# Designing a helical minibinder against a CinA C-terminal domain

The target is a CinA C-terminal domain-containing protein from Methylocucumis oryzae, and the sequence shown may be just one domain of it.

Target sequence: MPAEFEPKVHLLLERLEQSGWRLATAESCTGGLLSCLVTDIEGLSHSFDSGFIVYSDSAKERMLGVTPALLASKGAVSSEVAEAMAKGALHRSSCDVAVSITGYAGSAGADGKAGLVYLTCASRDGEPRTAKLDSFETGRTAVRLAATMKAIEMLLEVIPSTSRK

The starting binder is a 79-residue miniprotein that faces the target with two helices.

Starting sequence: DEEKREILEMIRRVLKAFEKFRFNLRQLLEEQRERYEEGGGDDEEAEEIFEQLAEQLRVADKQYEDFKEDADELEAELS

Predicted complex (target, then binder):
Amino acid sequence: MPAEFEPKVHLLLERLEQSGWRLATAESCTGGLLSCLVTDIEGLSHSFDSGFIVYSDSAKERMLGVTPALLASKGAVSSEVAEAMAKGALHRSSCDVAVSITGYAGSAGADGKAGLVYLTCASRDGEPRTAKLDSFETGRTAVRLAATMKAIEMLLEVIPSTSRK
Amino acid sequence: DEEKREILEMIRRVLKAFEKFRFNLRQLLEEQRERYEEGGGDDEEAEEIFEQLAEQLRVADKQYEDFKEDADELEAELS
């Protein structure tokens, strides 16, 4: 695991365990990287329930219930689809918190949208929180790493901290 | 090129984590394949789990290949 991820992933897993919350992930452009990192720490991945890797539009519909109408009207890389993906992951897994990642990590599309990523963090107890990453300066690796880090940070903002007691 | 060396090290650590992740997915997939075959191929729950794991492995393998390709390119640029 990259050194800059390790302390945050460790904190994430500790908070999930201490709160009793279970995590689900919905990954498109990161292709399982978030799931990979959260399961990389031996003995601490119990709170990770499911990873939905939904690269195609049909996978988003089939696995997470993202409607074809939404995909057609907003496109797969949108705040609306990111929200639908996170809510779908939460519903299908019966988890306490879910995070979604959808974006363009590889070559730019026809309109030069490489590096555009939307993320949503959804929990049973609150309103979904959506973020946008817009990085046009780097390749697919940098986009995937940045999106994965942002997802972890968003989760840390939502999951209760035991230090608050 | 100091920035490129830092990125390369990050990718190498990601590749190491992915090797473990892909190995575990392959083992789970093999276990579900055996379960599906023991049910004579008509256990719908086992079939669904198998298909989900197979799709996850295909995408994870693609990600691994992308990261490895990017690492190989950086190594060539730095040599």
């Amino acid at each position: 695991m990259p050194a800059e991820f390790e302390p945050k992933v460790h904190l994430l897993l500790e908070r999930l365990e201490q709160s009793g919350w279970r995590l689900a992930t919905a990954e498109s452009c990161t292709g399982g990287l978030l799931s990979c990192l959260v399961t990389d720490i031996e003995g601490l991945s119990h709170s990770f329930d499911s990873g939905f890797i939904v690269y195609s539009d049909s996978a988003k519909e089939r696995m997470l219930g993202v409607t074809p109408a939404l995909l057609a009207s907003k496109g797969a890389v949108s705040s609306e689809v990111a929200e639908a993906m996170a809510k779908g992951a939460l519903h299908r897994s019966s988890c306490d918190v879910a995070v979604s990642i959808t974006g363009y990590a590889g070559s730019a599309g026809a309109d030069g949208k490489a590096g555009l990523v939307y993320l949503t963090c959804a929990s049973r107890d609150g309103e979904p929180r959506t973020a946008k990453l817009d990085s046009f300066e780097t390749g697919r690796t940098a986009v995937r790493l940045a999106a994965t880090m942002k997802a972890i940070e968003m989760l840390l903002e939502v999951i209760p901290s035991t230090s608050r007691k | 090129d100091e920035e490129k060396r830092e990125i390369l090290e990050m990718i190498r650590r990601v590749l190491k984590a992915f090797e473990k992740f892909r190995f575990n997915l392959r083992q789970l997939l093999e276990e579900q394949r055996e379960r599906y075959e023991e049910g004579g191929g008509d256990d719908e729950e086992a079939e669904e789990i198998f298909e989900q794991l197979a799709e996850q492995l295909r995408v994870a393998d693609k990600q691994y290949e992308d990261f490895k390709e990017d690492a190989d390119e950086l190594e060539a640029e730095l040599s």

The site on the target takes in the N-terminus, the loop and helix from T30 to D40, a strand from G51 to I53, and helices carrying M63 and R140 to L145. All structures and binding changes here are a computer model's predictions, not experimental observations. Each round edits the best design so far and is compared with it.

## The target's N-terminus, strand and glycine loop

Round 1. What happens when R13M and F21H are made together in binder helix 1?

Result: The pair is predicted to diminish binding greatly. Before the edits, R13 lies against target M1 and P2, and F21 against target S35 and C36. One edit removes a charge and the other makes a hydrophobic ring polar. No reliable bound structure emerges, and this round cannot separate their effects.

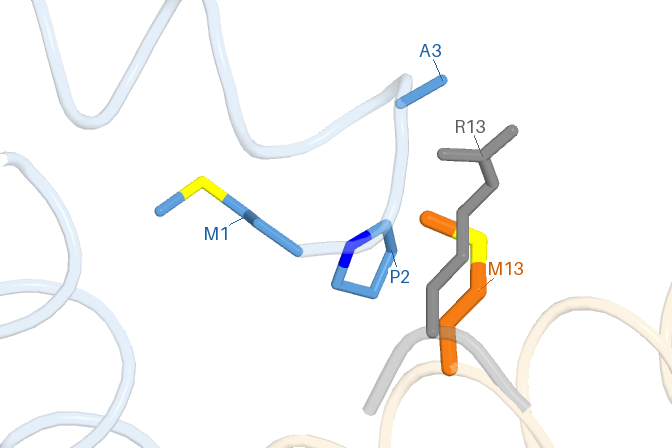
R13M near target M1, P2 and A3, with the old side chain gray, the new one orange and target residues blue. Here and below, any dashes link polar atoms that lie close in one sampled model; only those that persist from model to model count as bonds in the text.

Round 2. How does the binder respond to Q56Y in helix 2?

Result: Predicted binding is sharply reduced. Q56 hydrogen-bonds to the backbone of target G51 and rests on target I53. With tyrosine, the binder's placement becomes uncertain. A bulky, rigid ring probably fits poorly where a slender amide reaches the strand.

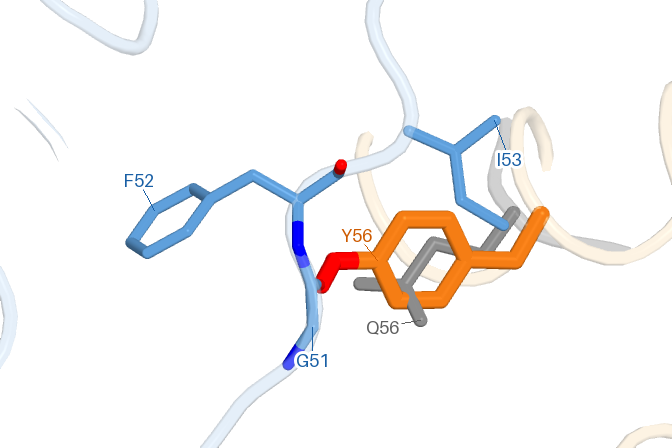
Q56Y beside target G51, F52 and I53.

Round 3. What do Q52V and Q56N, both in helix 2, do together?

Result: The design is superior by the score, and both edits carry forward. Binder position 52 shifts its contact from target M63 to target F52, a natural partner for valine. N56 keeps the G51 hydrogen bond and I53 packing, and adds a bond to the backbone of target I53. The shorter amide may match the strand's edge better, though either edit could supply the gain.

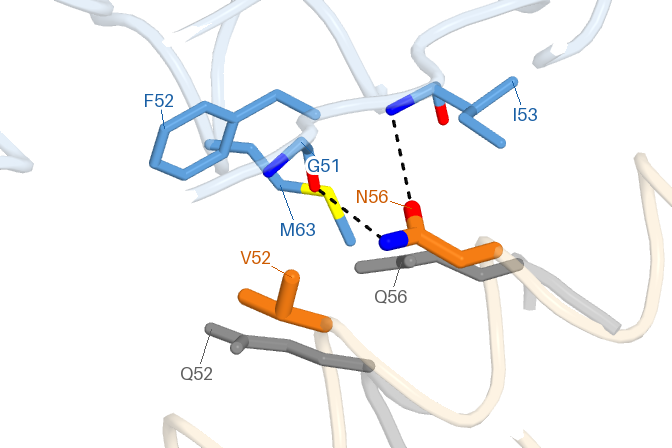
Q56N and Q52V with target G51, F52, I53 and M63.

Round 4. What comes of adding a hydroxyl to helix 1 through F18Y?

Result: This edit is predicted to boost binding greatly, and it is kept. Like phenylalanine, Y18 sits against target L33 and C36, but it also hydrogen-bonds to the backbone of target G31 and L33. The hydroxyl likely satisfies backbone groups that a plain ring can only cover.

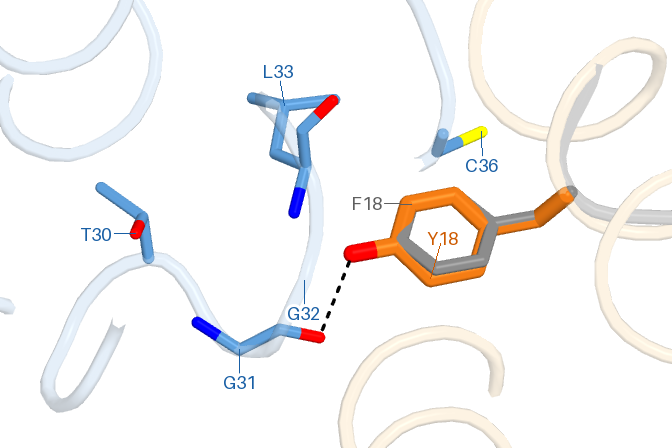
F18Y among target T30, G31, G32, L33 and C36.

Round 5. How does the design fare with M10F in helix 1 and Q63D in helix 2?

Result: It is far inferior by the score, with no dependable binding geometry. In the best design so far, M10 nestles among target P2, E4 and L145. Q63 touches target G31 and R144 and hydrogen-bonds to R144 and the T30 backbone. The stiff ring might crowd its neighbours, or aspartate might bury a charge against the loop.

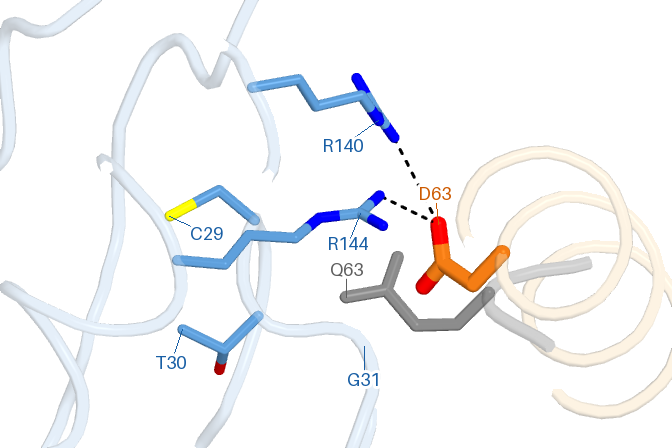
Q63D near target T30, G31, R140 and R144.

## Around the target's R140 helix

Round 6. What follows from R13K in helix 1 combined with F67Y in helix 2?

Result: Predicted binding is essentially unchanged, and neither edit is kept. K13 lies on target M1 and P2 as arginine does, offering a similar long, charged chain. Y67 retains phenylalanine's contact with target T141 but not R144, while binder Q63 loses its T30 hydrogen bond and R144 packing. These contacts appear dispensable here.

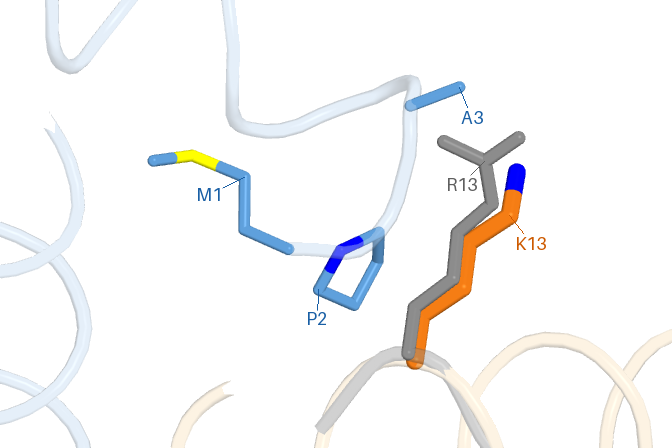
R13K beside target M1, P2 and A3.

Round 7. What if E55Q and D66N turn two acids of helix 2 into amides?

Result: The score is about level, so the best design so far stays. Q55 still touches target M63. N66 keeps its packing and backbone hydrogen bond with target R140, but gives up aspartate's salt bridges to R140 and R144. Binder V59 and F67 also lose contact with target Y55 and R144, respectively. The bridges may be worth little because water competes for surface charges.

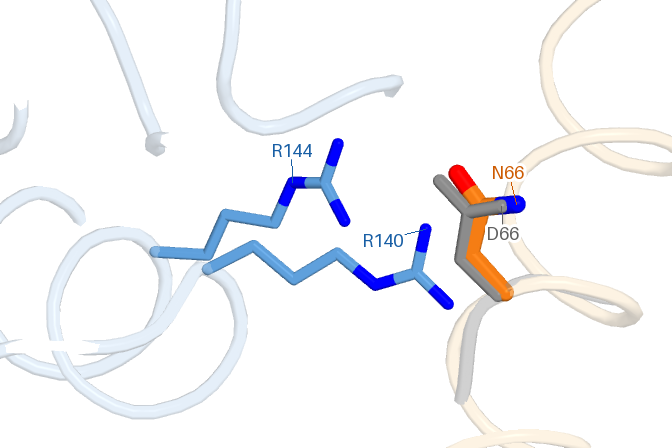
D66N with target R140 and R144.

Round 8. How does F67Y behave alongside E69H in helix 2?

Result: Again, predicted binding hardly moves, and the edits are dropped. Y67 and Q63 show the same losses as in round 6. H69 has no lasting target contact, whereas E69 forms a salt bridge with target R140. Elsewhere, binder K20 gains packing on target D40 and binder M10 leaves target E4. The E69 bridge seems optional, perhaps because binder D66 and D70 already pair with R140.

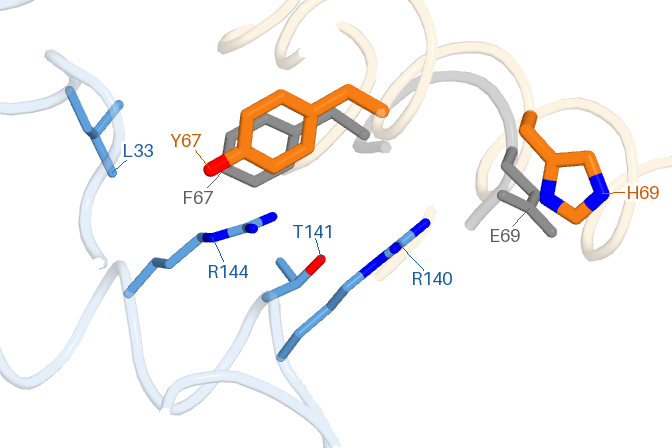
F67Y and E69H near target L33, R140, T141 and R144.

Round 9. What is the effect of I11K in helix 1 with D66Q in helix 2?

Result: Predicted binding is severely reduced, and the complex cannot be modelled with confidence. Beforehand, I11 rests on target T141 and D66 engages target R140 and R144. Round 7 tolerates a neutral residue at 66, so losing that charge is an unlikely explanation. Glutamine's extra length could matter, as could placing lysine in a packed spot near the target's arginines.

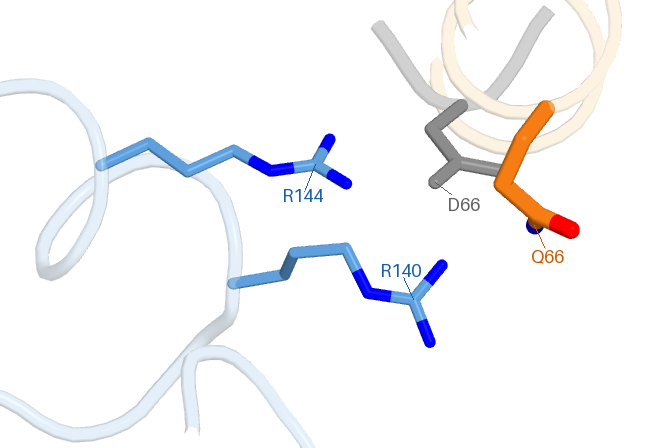
D66Q facing target R140 and R144.

## From the glycine loop to the target's M63 helix

Round 10. What do V14I in helix 1 and Q63A in helix 2 bring?

Result: Predicted binding is improved, and both edits join the best design so far. I14 touches target P2 and L33 as valine does, with slightly more hydrophobic bulk. A63 keeps only the contact with target G31, giving up glutamine's bonds to target T30 and R144. Binder E55 gains packing on target A59, and binder D66 on R144. Fuller packing at 14 or less crowding at 63 may seat the helices better, but neither edit is tested alone.

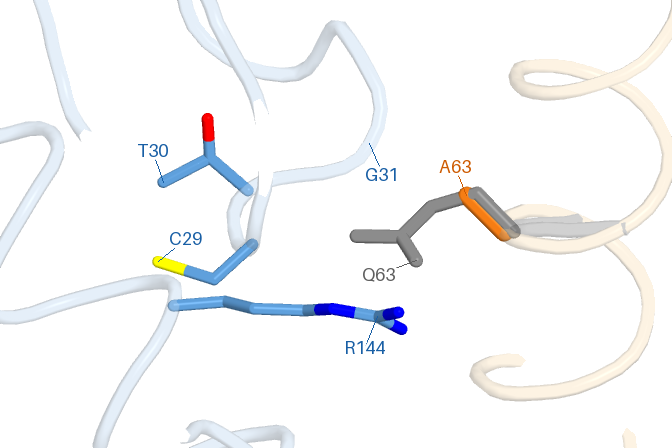
Q63A near target C29, T30, G31 and R144.

Round 11. Does E51D, which shortens an acid in helix 2, make a difference?

Result: The two designs are comparable by the score, and E51 remains. Glutamate forms a salt bridge with target R62, while aspartate loses it and merely grazes target M63. This peripheral ion pair apparently contributes little.

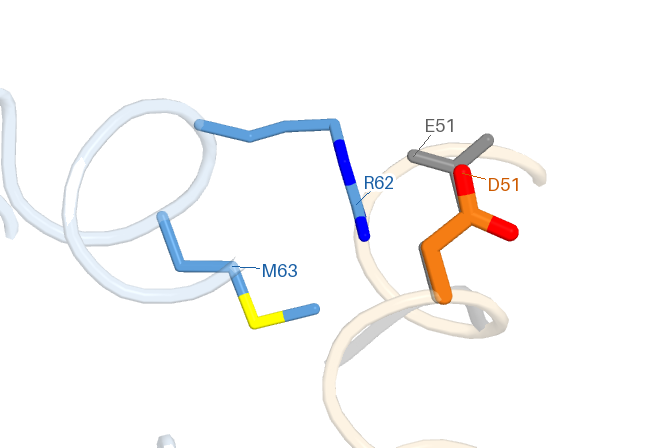
E51D beside target R62 and M63.

## The target's C36 patch and its surroundings

Round 12. What happens with F21H and N24R in helix 1?

Result: They are predicted to diminish binding substantially. F21 spans target S35, C36 and I53, but H21 reaches only C36. Neither residue at position 24 holds a steady target contact. Binder V52 and E55 also lose touch with target F52 and A59, respectively, suggesting that the disturbance spreads to helix 2.

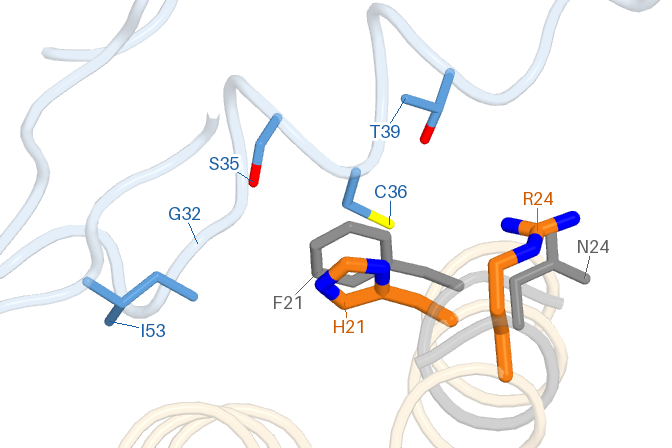
F21H and N24R near target S35, C36, T39 and I53.

Round 13. How do M10I and F21H work as a pair in helix 1?

Result: This design is markedly inferior by the score. I10 keeps methionine's contacts with target P2 and L145 but misses E4. H21 again holds target C36 and lets go of S35 and I53, covering less of the patch than phenylalanine.

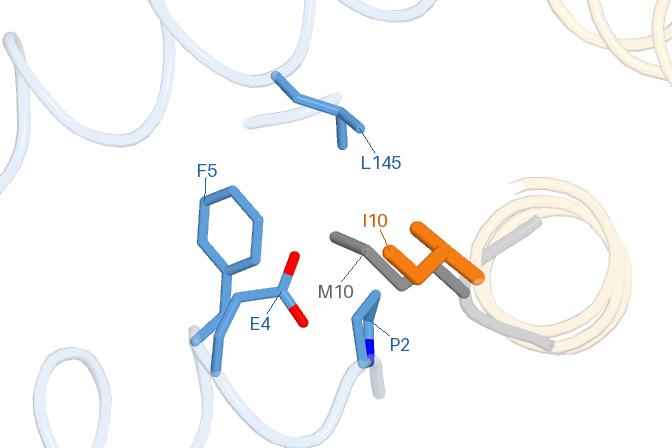
M10I among target P2, E4, F5 and L145.

Round 14. And what if F21H is paired with L53I in helix 2?

Result: Predicted binding is greatly reduced. Binder position 53 makes no stable target contact before or after, and H21 retreats to target C36 alone. Binder V52, E55 and D66 each lose some packing too. F21H is never tested alone, but every design carrying it falls far behind, suggesting that this patch needs a nonpolar ring.

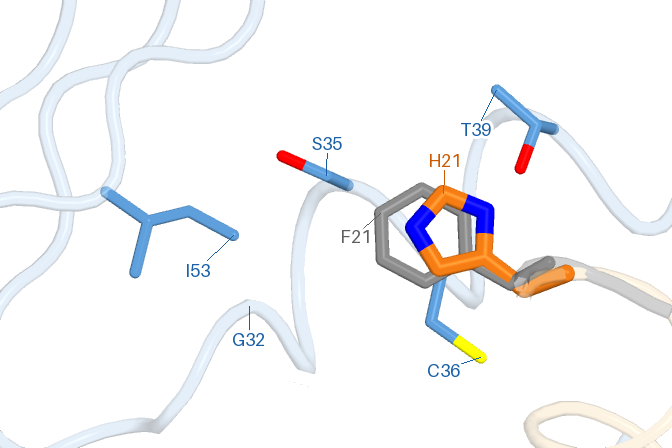
F21H with target G32, S35, C36, T39 and I53.

## Along helix 2 and across to helix 1

Round 15. What do the smaller side chains of E55A and F67L do in helix 2?

Result: Together they are predicted to diminish binding sharply. A55 keeps target M63 but loses A59, and L67 keeps target T141 but loses R144. Binder M10, I14 and D66 also shed contacts. Since tyrosine at 67 loses R144 without penalty, that loss alone is a poor explanation. Reduced bulk at either position may loosen the interface.

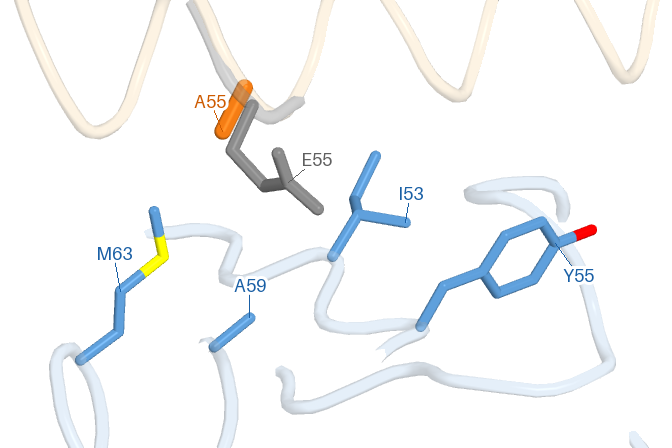
E55A near target I53, Y55, A59 and M63.

Round 16. What about the larger side chains of V52F and V59F in helix 2?

Result: The design is inferior by the score. The binder's new F52 touches target M63 as well as target F52. F59 keeps valine's contacts with target I53 and Y55 but loses G31. Binder E55 leaves target A59 and takes over the R62 salt bridge from binder E51. The rings may be too large for helix 2 to sit closely, though their separate effects are unknown.

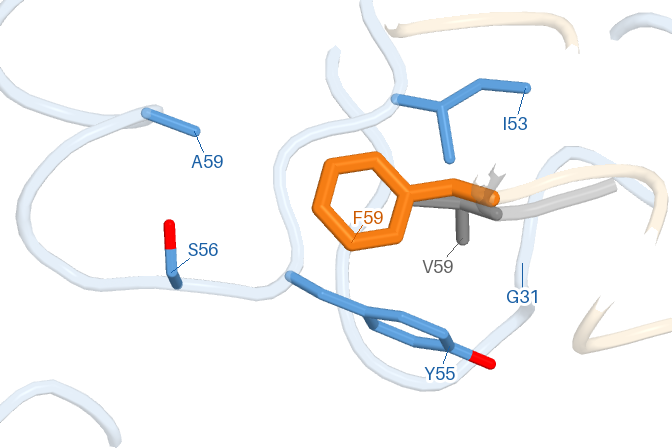
V59F near target G31, I53, Y55 and A59.

Round 17. How do Y18F in helix 1 and N56T in helix 2 affect the design?

Result: Predicted binding is heavily reduced, with no trustworthy docked arrangement. Y18F removes the hydroxyl that bonds to the backbone of target G31 and L33, reversing round 4. N56T removes the amide that bonds to the backbone of target G51 and I53. Round 4 implicates the hydroxyl, while threonine's share is uncertain.

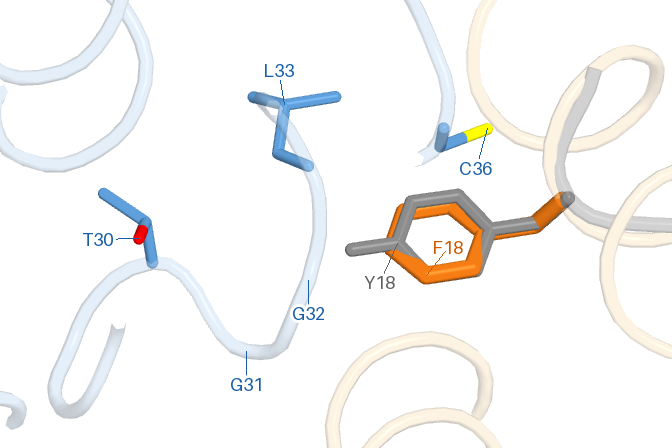
Y18F among target T30, G31, G32, L33 and C36.

Round 18. What results from M10I in helix 1 with A60S in helix 2?

Result: Predicted binding is practically unchanged, and the edits are not adopted. Here I10 keeps all of methionine's partners: target P2, E4 and L145. A60 only brushes target G31, and S60 brushes G31 and I53, while binder V59 loses target Y55. Isoleucine thus seems acceptable at 10, which points further toward F21H as the trouble in round 13.

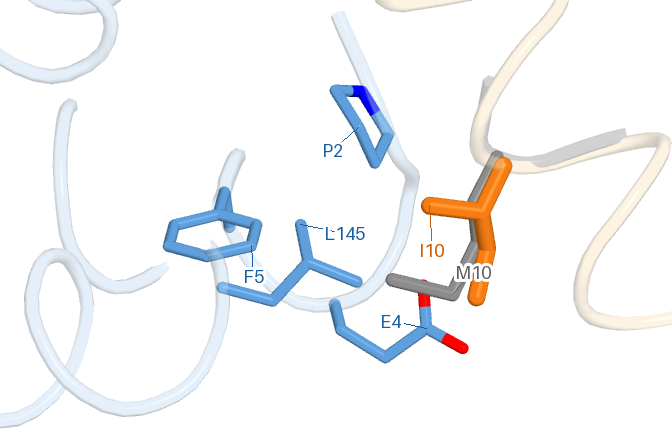
M10I with target P2, E4, F5 and L145.

## What this target wants from a binder

The best design overall comes from round 10 and carries V14I, F18Y, Q52V, Q56N and Q63A. It is far superior to the start by the score, and its interface is modelled with confidence.

Final sequence: DEEKREILEMIRRILKAYEKFRFNLRQLLEEQRERYEEGGGDDEEAEEIFEVLAENLRVADKAYEDFKEDADELEAELS

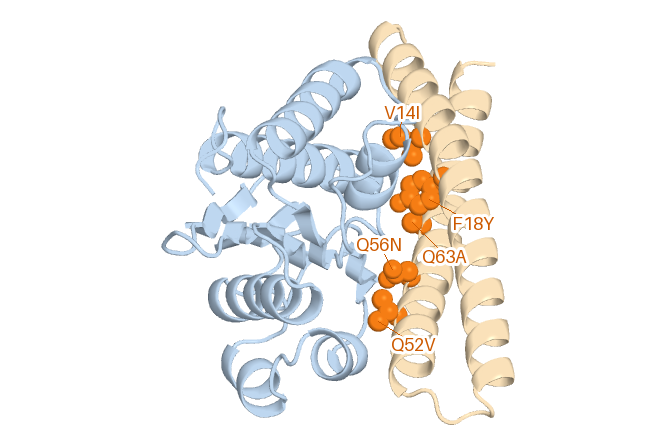
The final complex, with the target pale blue, the binder pale orange and side chains that differ from the start as orange spheres.

The predictions favor hydrogen bonds to the target's backbone, surrounded by close packing. Tyrosine at binder position 18, bonding to the G31 and L33 backbone, has the clearest support. Position 56 suits a short amide against the target's strand, and position 21 suits phenylalanine over target S35, C36 and I53.

Around these, the predictions favor medium-sized hydrophobic residues at binder positions 10, 11 and 14, valine at 52 and 59, alanine at 63 and an aromatic ring at 67, although this evidence comes from paired edits. Binder D66, E69 and D70 complement the target's R140 region, but the salt bridges at 51, 66 and 69 each appear expendable. Those at 20 and 70 are untested.

The predictions most clearly disfavor tyrosine at binder position 56, histidine at 21 and removing the hydroxyl at 18. They also argue for caution with added rings at 10, 52 or 59, new charges at 11 or 63, and trimming 55 and 67 together.